Shaping an antibody against anaphase-promoting complex subunit 5

How can one binding surface suit both exposed hydrophobic side chains and the charged groups beside them? That is the problem posed by this largely helical site on anaphase-promoting complex subunit 5 from Rhodosorus marinus. Every structure and binding effect described here is predicted by computation, not measured.

The target sequence is: MLAKIHLFLGQQHEALLKIRQITPFALNALPCRYRGEHHLTHAMCMAESDGHAYEEIVAELDRARTSFEKASYLTGYLETEILAAKTADRFSKQKERDQAAREARSISKRIGAAARKLPMVELGRLLSLAAMN

The starting antibody Fv is: VH: QVQLVESGGGVVQPGRSLRLSCAASGFTFSDYNMHWVRQTTGKGLEWVAIIFVDGNKTYYADSVKGRLTISRDNSKNTLYLQMNSLRVEDTALYYCARLYNPFQLSPGERPIWGQGTMVTVSS VL: DIQMTQSPSTLSASVGDRVTITCRASQSVDDYLAWYQQKPGKAPNLLIYKASYLQSGVPSRFSGSGSGTEFTLTISSLQPDDFATYYCQQEDQGVTFGQGTRVEIK

Folding the sequences together gives this model.
Amino acid sequence: MLAKIHLFLGQQHEALLKIRQITPFALNALPCRYRGEHHLTHAMCMAESDGHAYEEIVAELDRARTSFEKASYLTGYLETEILAAKTADRFSKQKERDQAAREARSISKRIGAAARKLPMVELGRLLSLAAMN
Amino acid sequence: QVQLVESGGGVVQPGRSLRLSCAASGFTFSDYNMHWVRQTTGKGLEWVAIIFVDGNKTYYADSVKGRLTISRDNSKNTLYLQMNSLRVEDTALYYCARLYNPFQLSPGERPIWGQGTMVTVSS
Amino acid sequence: DIQMTQSPSTLSASVGDRVTITCRASQSVDDYLAWYQQKPGKAPNLLIYKASYLQSGVPSRFSGSGSGTEFTLTISSLQPDDFATYYCQQEDQGVTFGQGTRVEIK
Repeated sequence: MLAKIHLFLGQQHEALLKIRQITPFALNALPCRYRGEHHLTHAMCMAESDGHAYEEIVAELDRARTSFEKASYLTGYLETEILAAKTADRFSKQKERDQAAREARSISKRIGAAARKLPMVELGRLLSLAAMN
Repeated sequence: QVQLVESGGGVVQPGRSLRLSCAASGFTFSDYNMHWVRQTTGKGLEWVAIIFVDGNKTYYADSVKGRLTISRDNSKNTLYLQMNSLRVEDTALYYCARLYNPFQLSPGERPIWGQGTMVTVSS
Repeated sequence: DIQMTQSPSTLSASVGDRVTITCRASQSVDDYLAWYQQKPGKAPNLLIYKASYLQSGVPSRFSGSGSGTEFTLTISSLQPDDFATYYCQQEDQGVTFGQGTRVEIK
């Protein structure tokens, strides 16, 4: 949570410090939604940093996807697929990009049916960050 | 340049206490979770405890829970292990360590180990 | 605590041999597994992190594979500098080391 706020403010180093305070066994004691948010935020930090392999970022995205799916947290799941598409595009993984974009559109339709519960600013921000235009 | 130096080991009788210290230098100590790991020729490496960056979270191996206490003083760049009710099976070389954390974002960062301090518990 | 069991405990090999060491967890540790090399009188040195990623500066003859409960460290062509003891370490639920595998000159 705090790490995502730092990323929105462009404070990538502070986001890294917050993530560093977590280990896998402390993380596994948290509810699935918060585990998903952790893995997604870690993937975001890695994607913004140099020196990370595509496969390393995708492994964190897969963990986020699994956690959000178990939690039935569609907003987190959508954000994860958007980052998956952007990451795949950056690394010239066209097949993987197209698959993530299809999944994101599917989730977005499911959210659209419930979109009146999600603040318009938050939904607009998530969709505008996607490389899916 | 990056260094961990343990001290406080020695020979003690069963049931007695010792306090180990670890002085850190060459890196920002307060940014990292820290560990104690011990080693014997018979059992190899055995993890003992972790303390988180702010000192508020700690976890222990089942074999030491309730007897050993990890603590840190970030203002002194120092890690501690208070060892109470010592047993013969606690005899080991005790390392202070910064272990690899898979959620660190610098995959080239190396774990750091001290040279170890020897604790011998015998009658 | 999760138990980590390495096999073999001791391995005799010649320079140029392909060496395989296995590590088995008593329950799944996902890919939160590291491999260390330790030489006598020295602290352990990280080789592989997250089951399969090579640490910076480690020769490419080292590789790791596996996930869940079964993991493998492979040295494709053993060199004189590789005679050492190797440990696996999990950190999915607590931190646990395997008992070690000593690689000796045949």

Antibody residues carry HC for the heavy chain or LC for the light chain, and unprefixed residues belong to the target. Numbering runs sequentially along each chain. Each candidate is compared with the parent, the best design so far.

Problem: HC F52 rests against Q21, T23 and A26, HC L105 contacts L16, H42, C45 and H52, and LC G94 only grazes F25. What does HC F52Y + HC L105I + LC G94L do?

Solution: It is expected to enhance affinity and becomes the parent. HC Y52 hydrogen-bonds to T23, HC I105 adds packing against M46 and H52, and LC L94 covers F25, although HC I50 leaves F25 and LC E91 leaves P24. A new polar bond and fuller hydrophobic contact plausibly help, but no single swap can be credited.

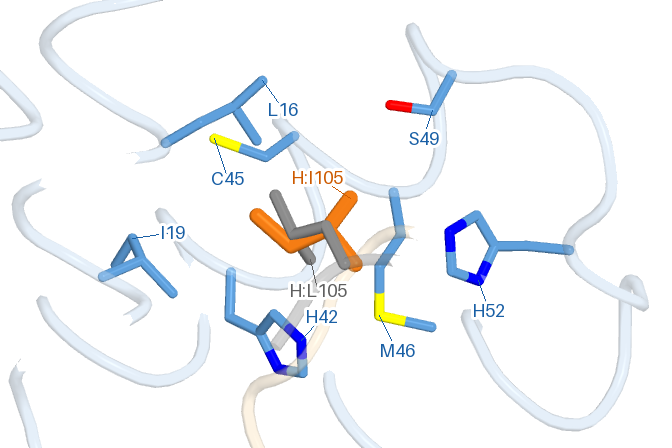
HC L105I near L16, H42, C45 and M46, with the old side chain gray, the new one orange and target residues blue. Each close-up shows one of several predicted models, with close polar atoms joined by dashes; the text follows the consensus of the predictions, so the two can differ.

Problem: HC Y32 hydrogen-bonds to R20, HC F103 nestles among P24, L27, H38, H39 and H42, and LC L94 lies on F25. How does HC Y32F + HC F103Y + LC L94R fare?

Solution: A large reduction in affinity is expected, and no reliable pose emerges. The candidate removes a bonding hydroxyl, adds another in a pocket and puts charge beside an aromatic ring, any of which could be costly.

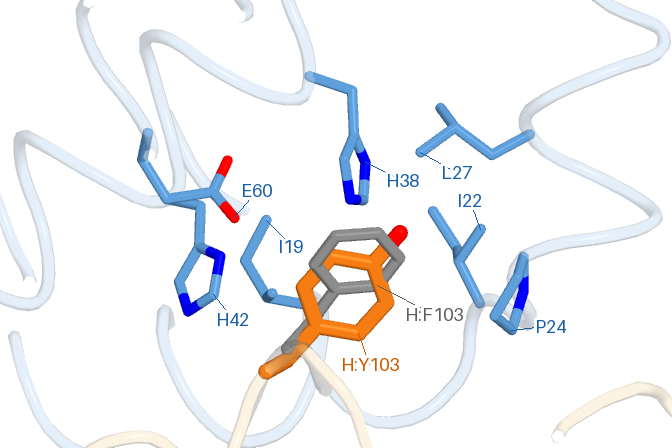
HC F103Y among P24, L27, H38 and H42.

Problem: LC Q93 only brushes F25 and N28. What follows from LC Q93L?

Solution: This swap is expected to reduce affinity sharply, leaving the binding mode uncertain. Such faint contacts do not explain the loss; perhaps glutamine supports the shape of its loop.

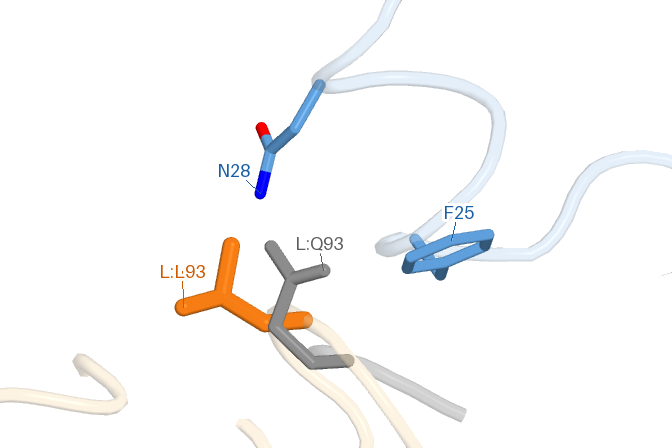
LC Q93L beside F25 and N28.

Problem: The backbones of HC F103 and HC Q104 hydrogen-bond to H42, while LC Q93 skims F25 and N28. What about HC F103Y + HC Q104G + LC Q93N?

Solution: Predicted affinity falls far below the parent's, and the antibody cannot be placed with confidence. Glycine may loosen the loop that holds H42, but its effect cannot be separated from the others.

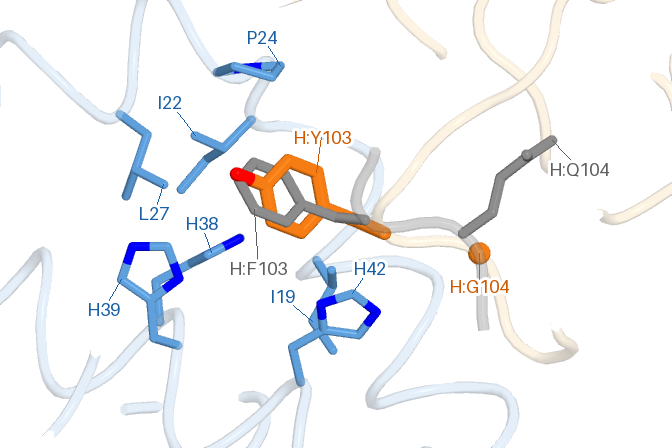
HC F103Y + HC Q104G near P24, H38, H39 and H42.

Problem: LC Y53 leans on E56. What happens when LC Y53F removes its hydroxyl?

Solution: The swap is expected to enhance affinity and is carried forward. LC F53 lies against both E55 and E56, while LC Y49 gains a hydrogen bond to E56 and LC K50 a salt bridge to E60. The plain ring may let its neighbors settle more favorably along this acidic helix.

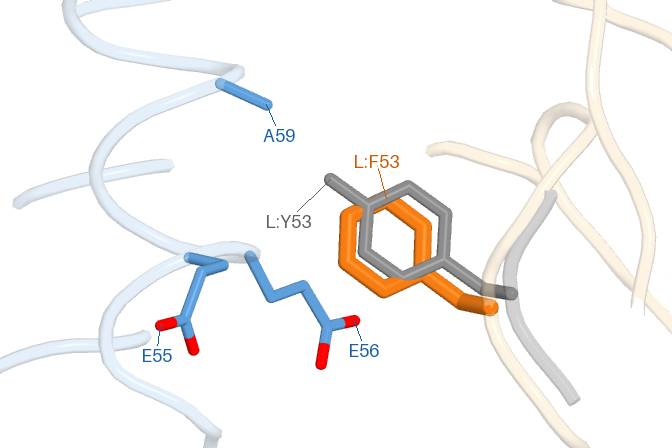
LC Y53F beside E55, E56 and A59.

Problem: HC D31 sits against the hydrophobic L17. How does HC D31M change matters?

Solution: On this parent it is expected to reduce affinity greatly, with no dependable model of the complex. Methionine seems a natural partner for leucine, so the old contact offers no explanation.

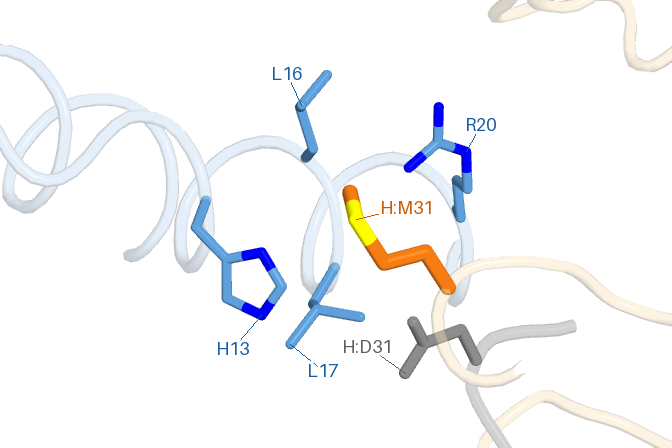
HC D31M near H13, L16, L17 and R20.

Problem: HC D31 touches L17, LC D30 forms a salt bridge with R63, and LC D92 hydrogen-bonds to N28 and the F25 backbone. What comes of HC D31M + LC D30W + LC D92N?

Solution: A steep drop in affinity is predicted, and the pose is unresolved. HC D31M already does this alone, so the result says little about either light-chain swap.

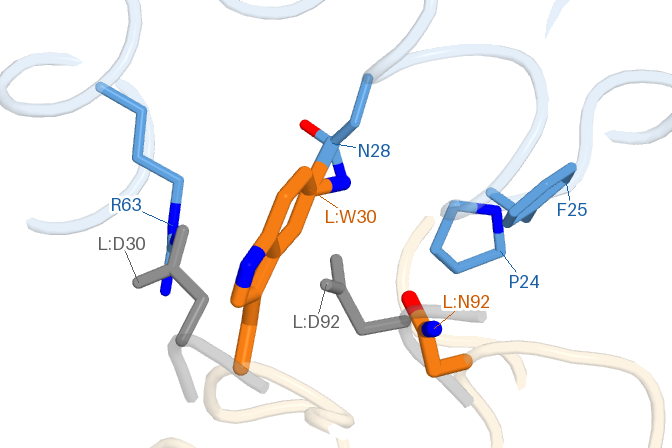
LC D92N + LC D30W with P24, F25, N28 and R63.

Problem: HC N101 hydrogen-bonds to the R20 backbone, HC P102 meets P24, and LC D31 pairs with R63. Where does HC N101D + HC P102T + LC D31R lead?

Solution: The set is expected to reduce affinity severely and yields no trustworthy arrangement. Possible causes are that aspartate cannot donate a hydrogen bond as asparagine does, that threonine lacks proline's rigidity, and that arginine would repel R63.

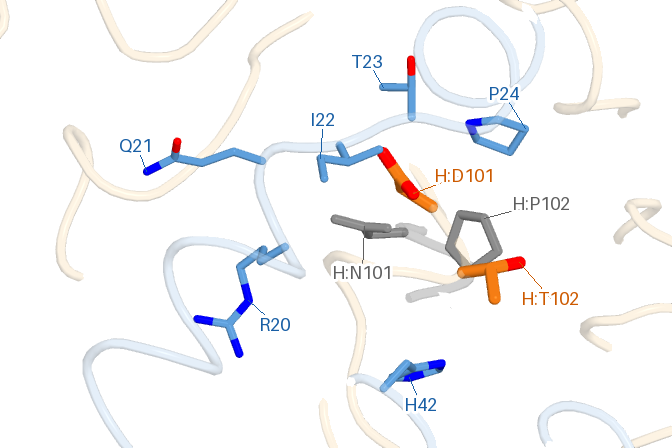
HC N101D + HC P102T overlaid on the parent's pose, near R20, Q21 and P24.

Problem: HC P107 rests on G51 and H52, LC Y32 on P24, and LC F53 on E55 and E56. What is the effect of HC P107G + LC Y32F + LC F53L?

Solution: Much weaker binding is predicted, with no clear docking geometry. Each swap trims a contacting side chain and glycine adds flexibility, so a looser fit is plausible.

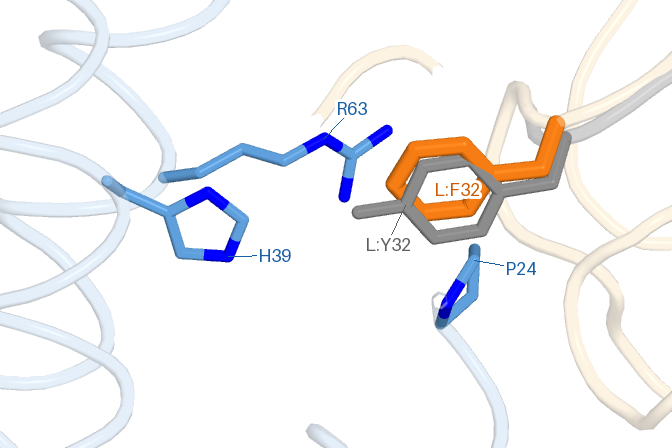
LC Y32F laid onto the parent's pose, with P24, H39 and R63.

Problem: HC F103 is enclosed by I22, T23, P24, L27, H38, H39 and H42. What does HC F103Y do by itself?

Solution: It is expected to reduce affinity heavily, and the complex cannot be modelled reliably. The pocket probably lacks room or a bonding partner for the hydroxyl, which fits both earlier candidates carrying this swap.

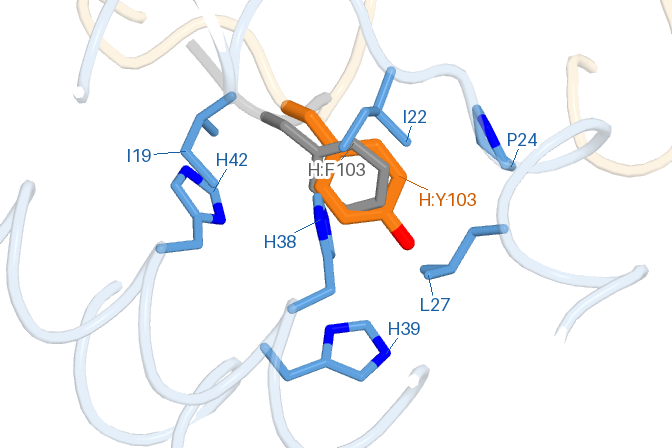
HC F103Y surrounded by I22, P24, L27, H38, H39 and H42.

Problem: HC D31 contacts L17, HC P102 contacts P24, and LC D31 bridges to R63. How does HC D31E + HC P102V + LC D31Q compare?

Solution: Computed affinity drops a long way, without a credible pose. Losing the salt bridge or the proline's restraint could be responsible, though the longer acid may also contribute.

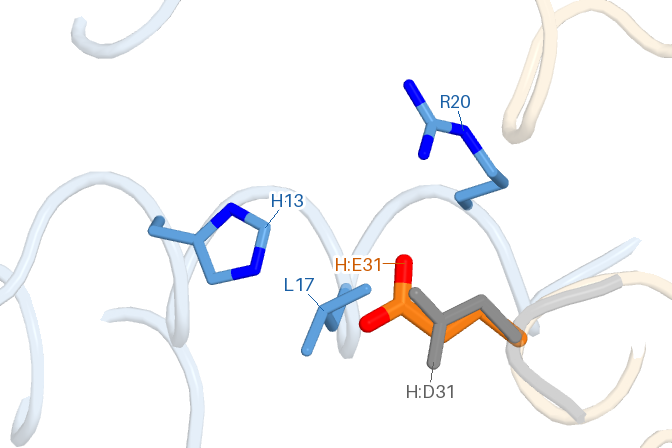
HC D31E superimposed on the parent's pose, near H13, L17 and R20.

Problem: HC Y32 lies along R20 and hydrogen-bonds to it, HC S106 grazes H52, and LC L94 covers F25. What results from HC Y32H + HC S106G + LC L94Y?

Solution: The candidate is expected to reduce affinity. HC H32 keeps the bond to R20 but not the packing, HC G106 still hardly reaches H52, and LC Y94 meets T23 instead of F25. HC Y52 trades its hold on T23 for contact with Q21. These losses seem to outweigh new hydrogen bonds from HC D31 and HC N33 to R20.

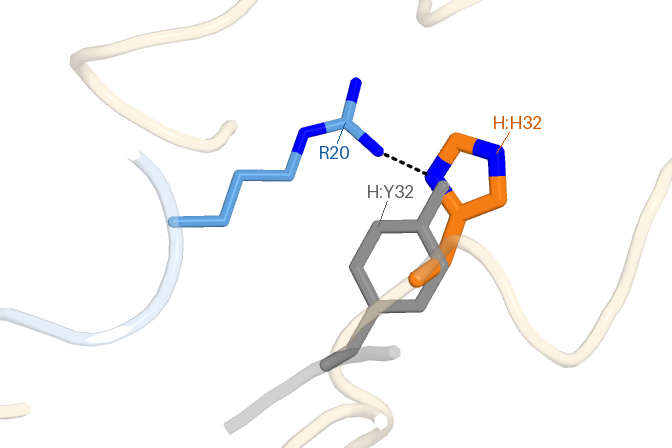
HC Y32H beside R20.

Problem: HC P102 and LC Y32 both press on P24, and LC D30 pairs with R63. What does HC P102M + LC D30E + LC Y32R bring?

Solution: It brings a large expected reduction in affinity and no well-defined complex. Two rings that meet P24 give way to flexible chains, and positive charge arrives near R63; either change might disrupt the fit.

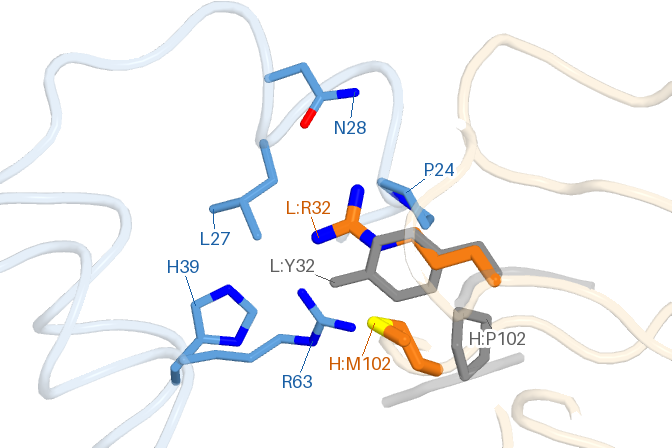
LC Y32R + HC P102M placed on the parent's pose, with P24, L27, H39 and R63.

Problem: HC D31 adjoins L17, HC Y52 hydrogen-bonds to T23, and HC P107 sits on G51 and H52. What about HC D31L + HC Y52R + HC P107T?

Solution: Together they are expected to reduce affinity greatly, and the new contacts are too uncertain to read. Arginine may fail to reproduce tyrosine's fit at T23, but that swap is not tested alone.

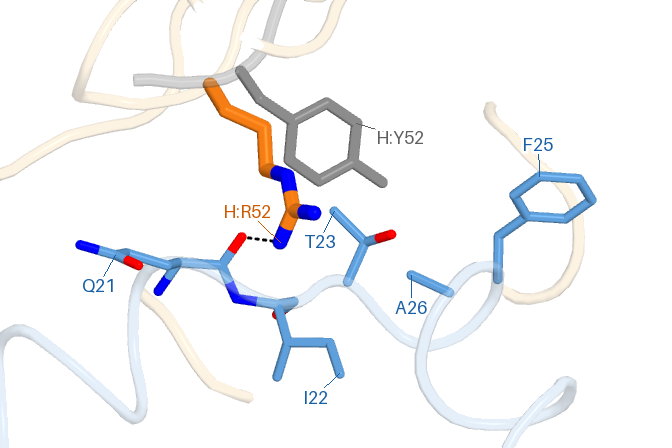
HC Y52R near Q21, T23, F25 and A26.

Problem: HC D31 rests on L17. What happens when HC D31A shortens it?

Solution: Reduced affinity is expected. HC A31 loses L17 and only skims R20 and Q21, while HC Y52 picks up A26. Alanine is probably too short to reach the leucine.

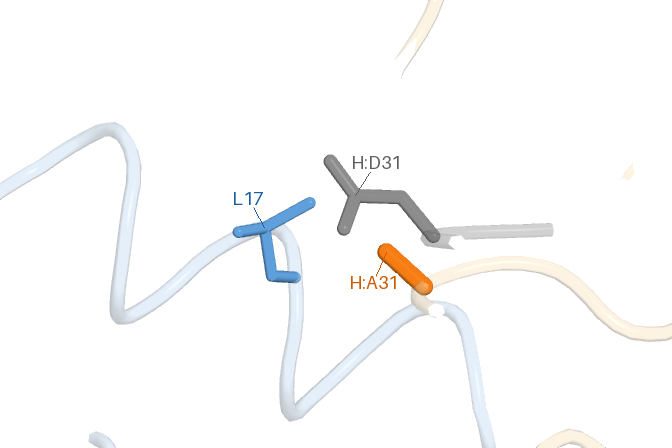
HC D31A beside L17.

Problem: HC D31 touches L17, HC V53 touches Q21, and LC D30 forms a salt bridge with R63. How does HC D31M + HC V53A + LC D30W fare?

Solution: This combination is expected to enhance affinity and becomes the parent. HC M31 spreads over H13, L16 and L17, and its backbone hydrogen-bonds to R20. HC A53 draws back from Q21 as HC N33 and HC Y52 close on it, and LC W30 lies against R63. Some contacts with R20 and M46 are lost. Because HC D31M is strongly disfavored both alone and with LC D30W + LC D92N, the smaller alanine may let the loops shift to accommodate methionine, though no candidate isolates it.

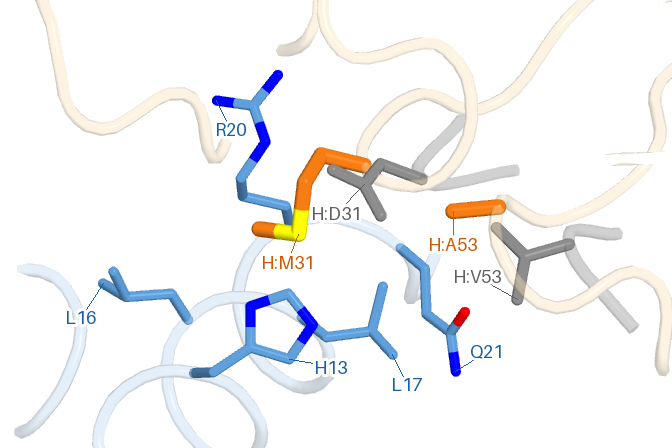
HC D31M + HC V53A with H13, L16, L17, R20 and Q21.

The best design overall is therefore HC D31M + HC F52Y + HC V53A + HC L105I + LC D30W + LC Y53F + LC G94L. These swaps are expected to enhance affinity greatly over the start, and the interface is modelled with confidence.

Its sequence is: VH: QVQLVESGGGVVQPGRSLRLSCAASGFTFSMYNMHWVRQTTGKGLEWVAIIYADGNKTYYADSVKGRLTISRDNSKNTLYLQMNSLRVEDTALYYCARLYNPFQISPGERPIWGQGTMVTVSS VL: DIQMTQSPSTLSASVGDRVTITCRASQSVWDYLAWYQQKPGKAPNLLIYKASFLQSGVPSRFSGSGSGTEFTLTISSLQPDDFATYYCQQEDQLVTFGQGTRVEIK

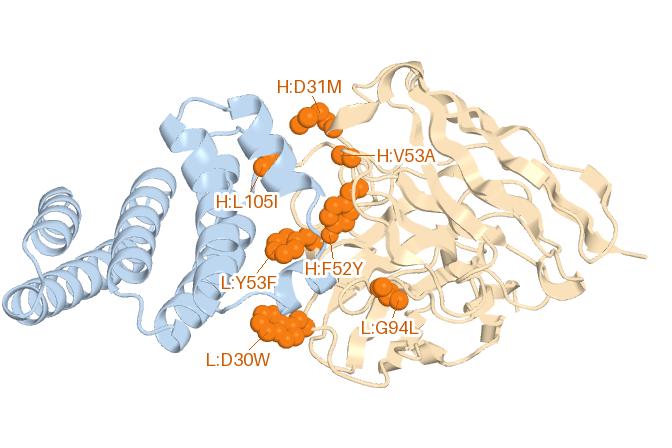
The whole final complex, with the target pale blue, the antibody pale orange and side chains that differ from the start as orange spheres.

What does this target want from a binder? The predictions favor a hydrophobic center: phenylalanine at HC 103 in the pocket around L27, H38 and H42, isoleucine at HC 105 against L16 and C45, the rings of HC P102 and LC Y32 on P24, and leucine at LC 94 over F25. Around it they favor matched polar partners, with HC Y52 bonding to T23, LC D92 to N28, LC D31 to R63 and LC K50 to E60. Phenylalanine suits LC 53 beside E55 and E56, while methionine at HC 31 is favored only in the company of HC A53 and LC W30.

The clearest things to avoid, judging by the predictions for single swaps, are tyrosine at HC 103, leucine at LC 93, and alanine or an unaccompanied methionine at HC 31. Replacing HC P102, HC P107 or LC D31 also looks unfavorable, though that evidence comes only from combined swaps.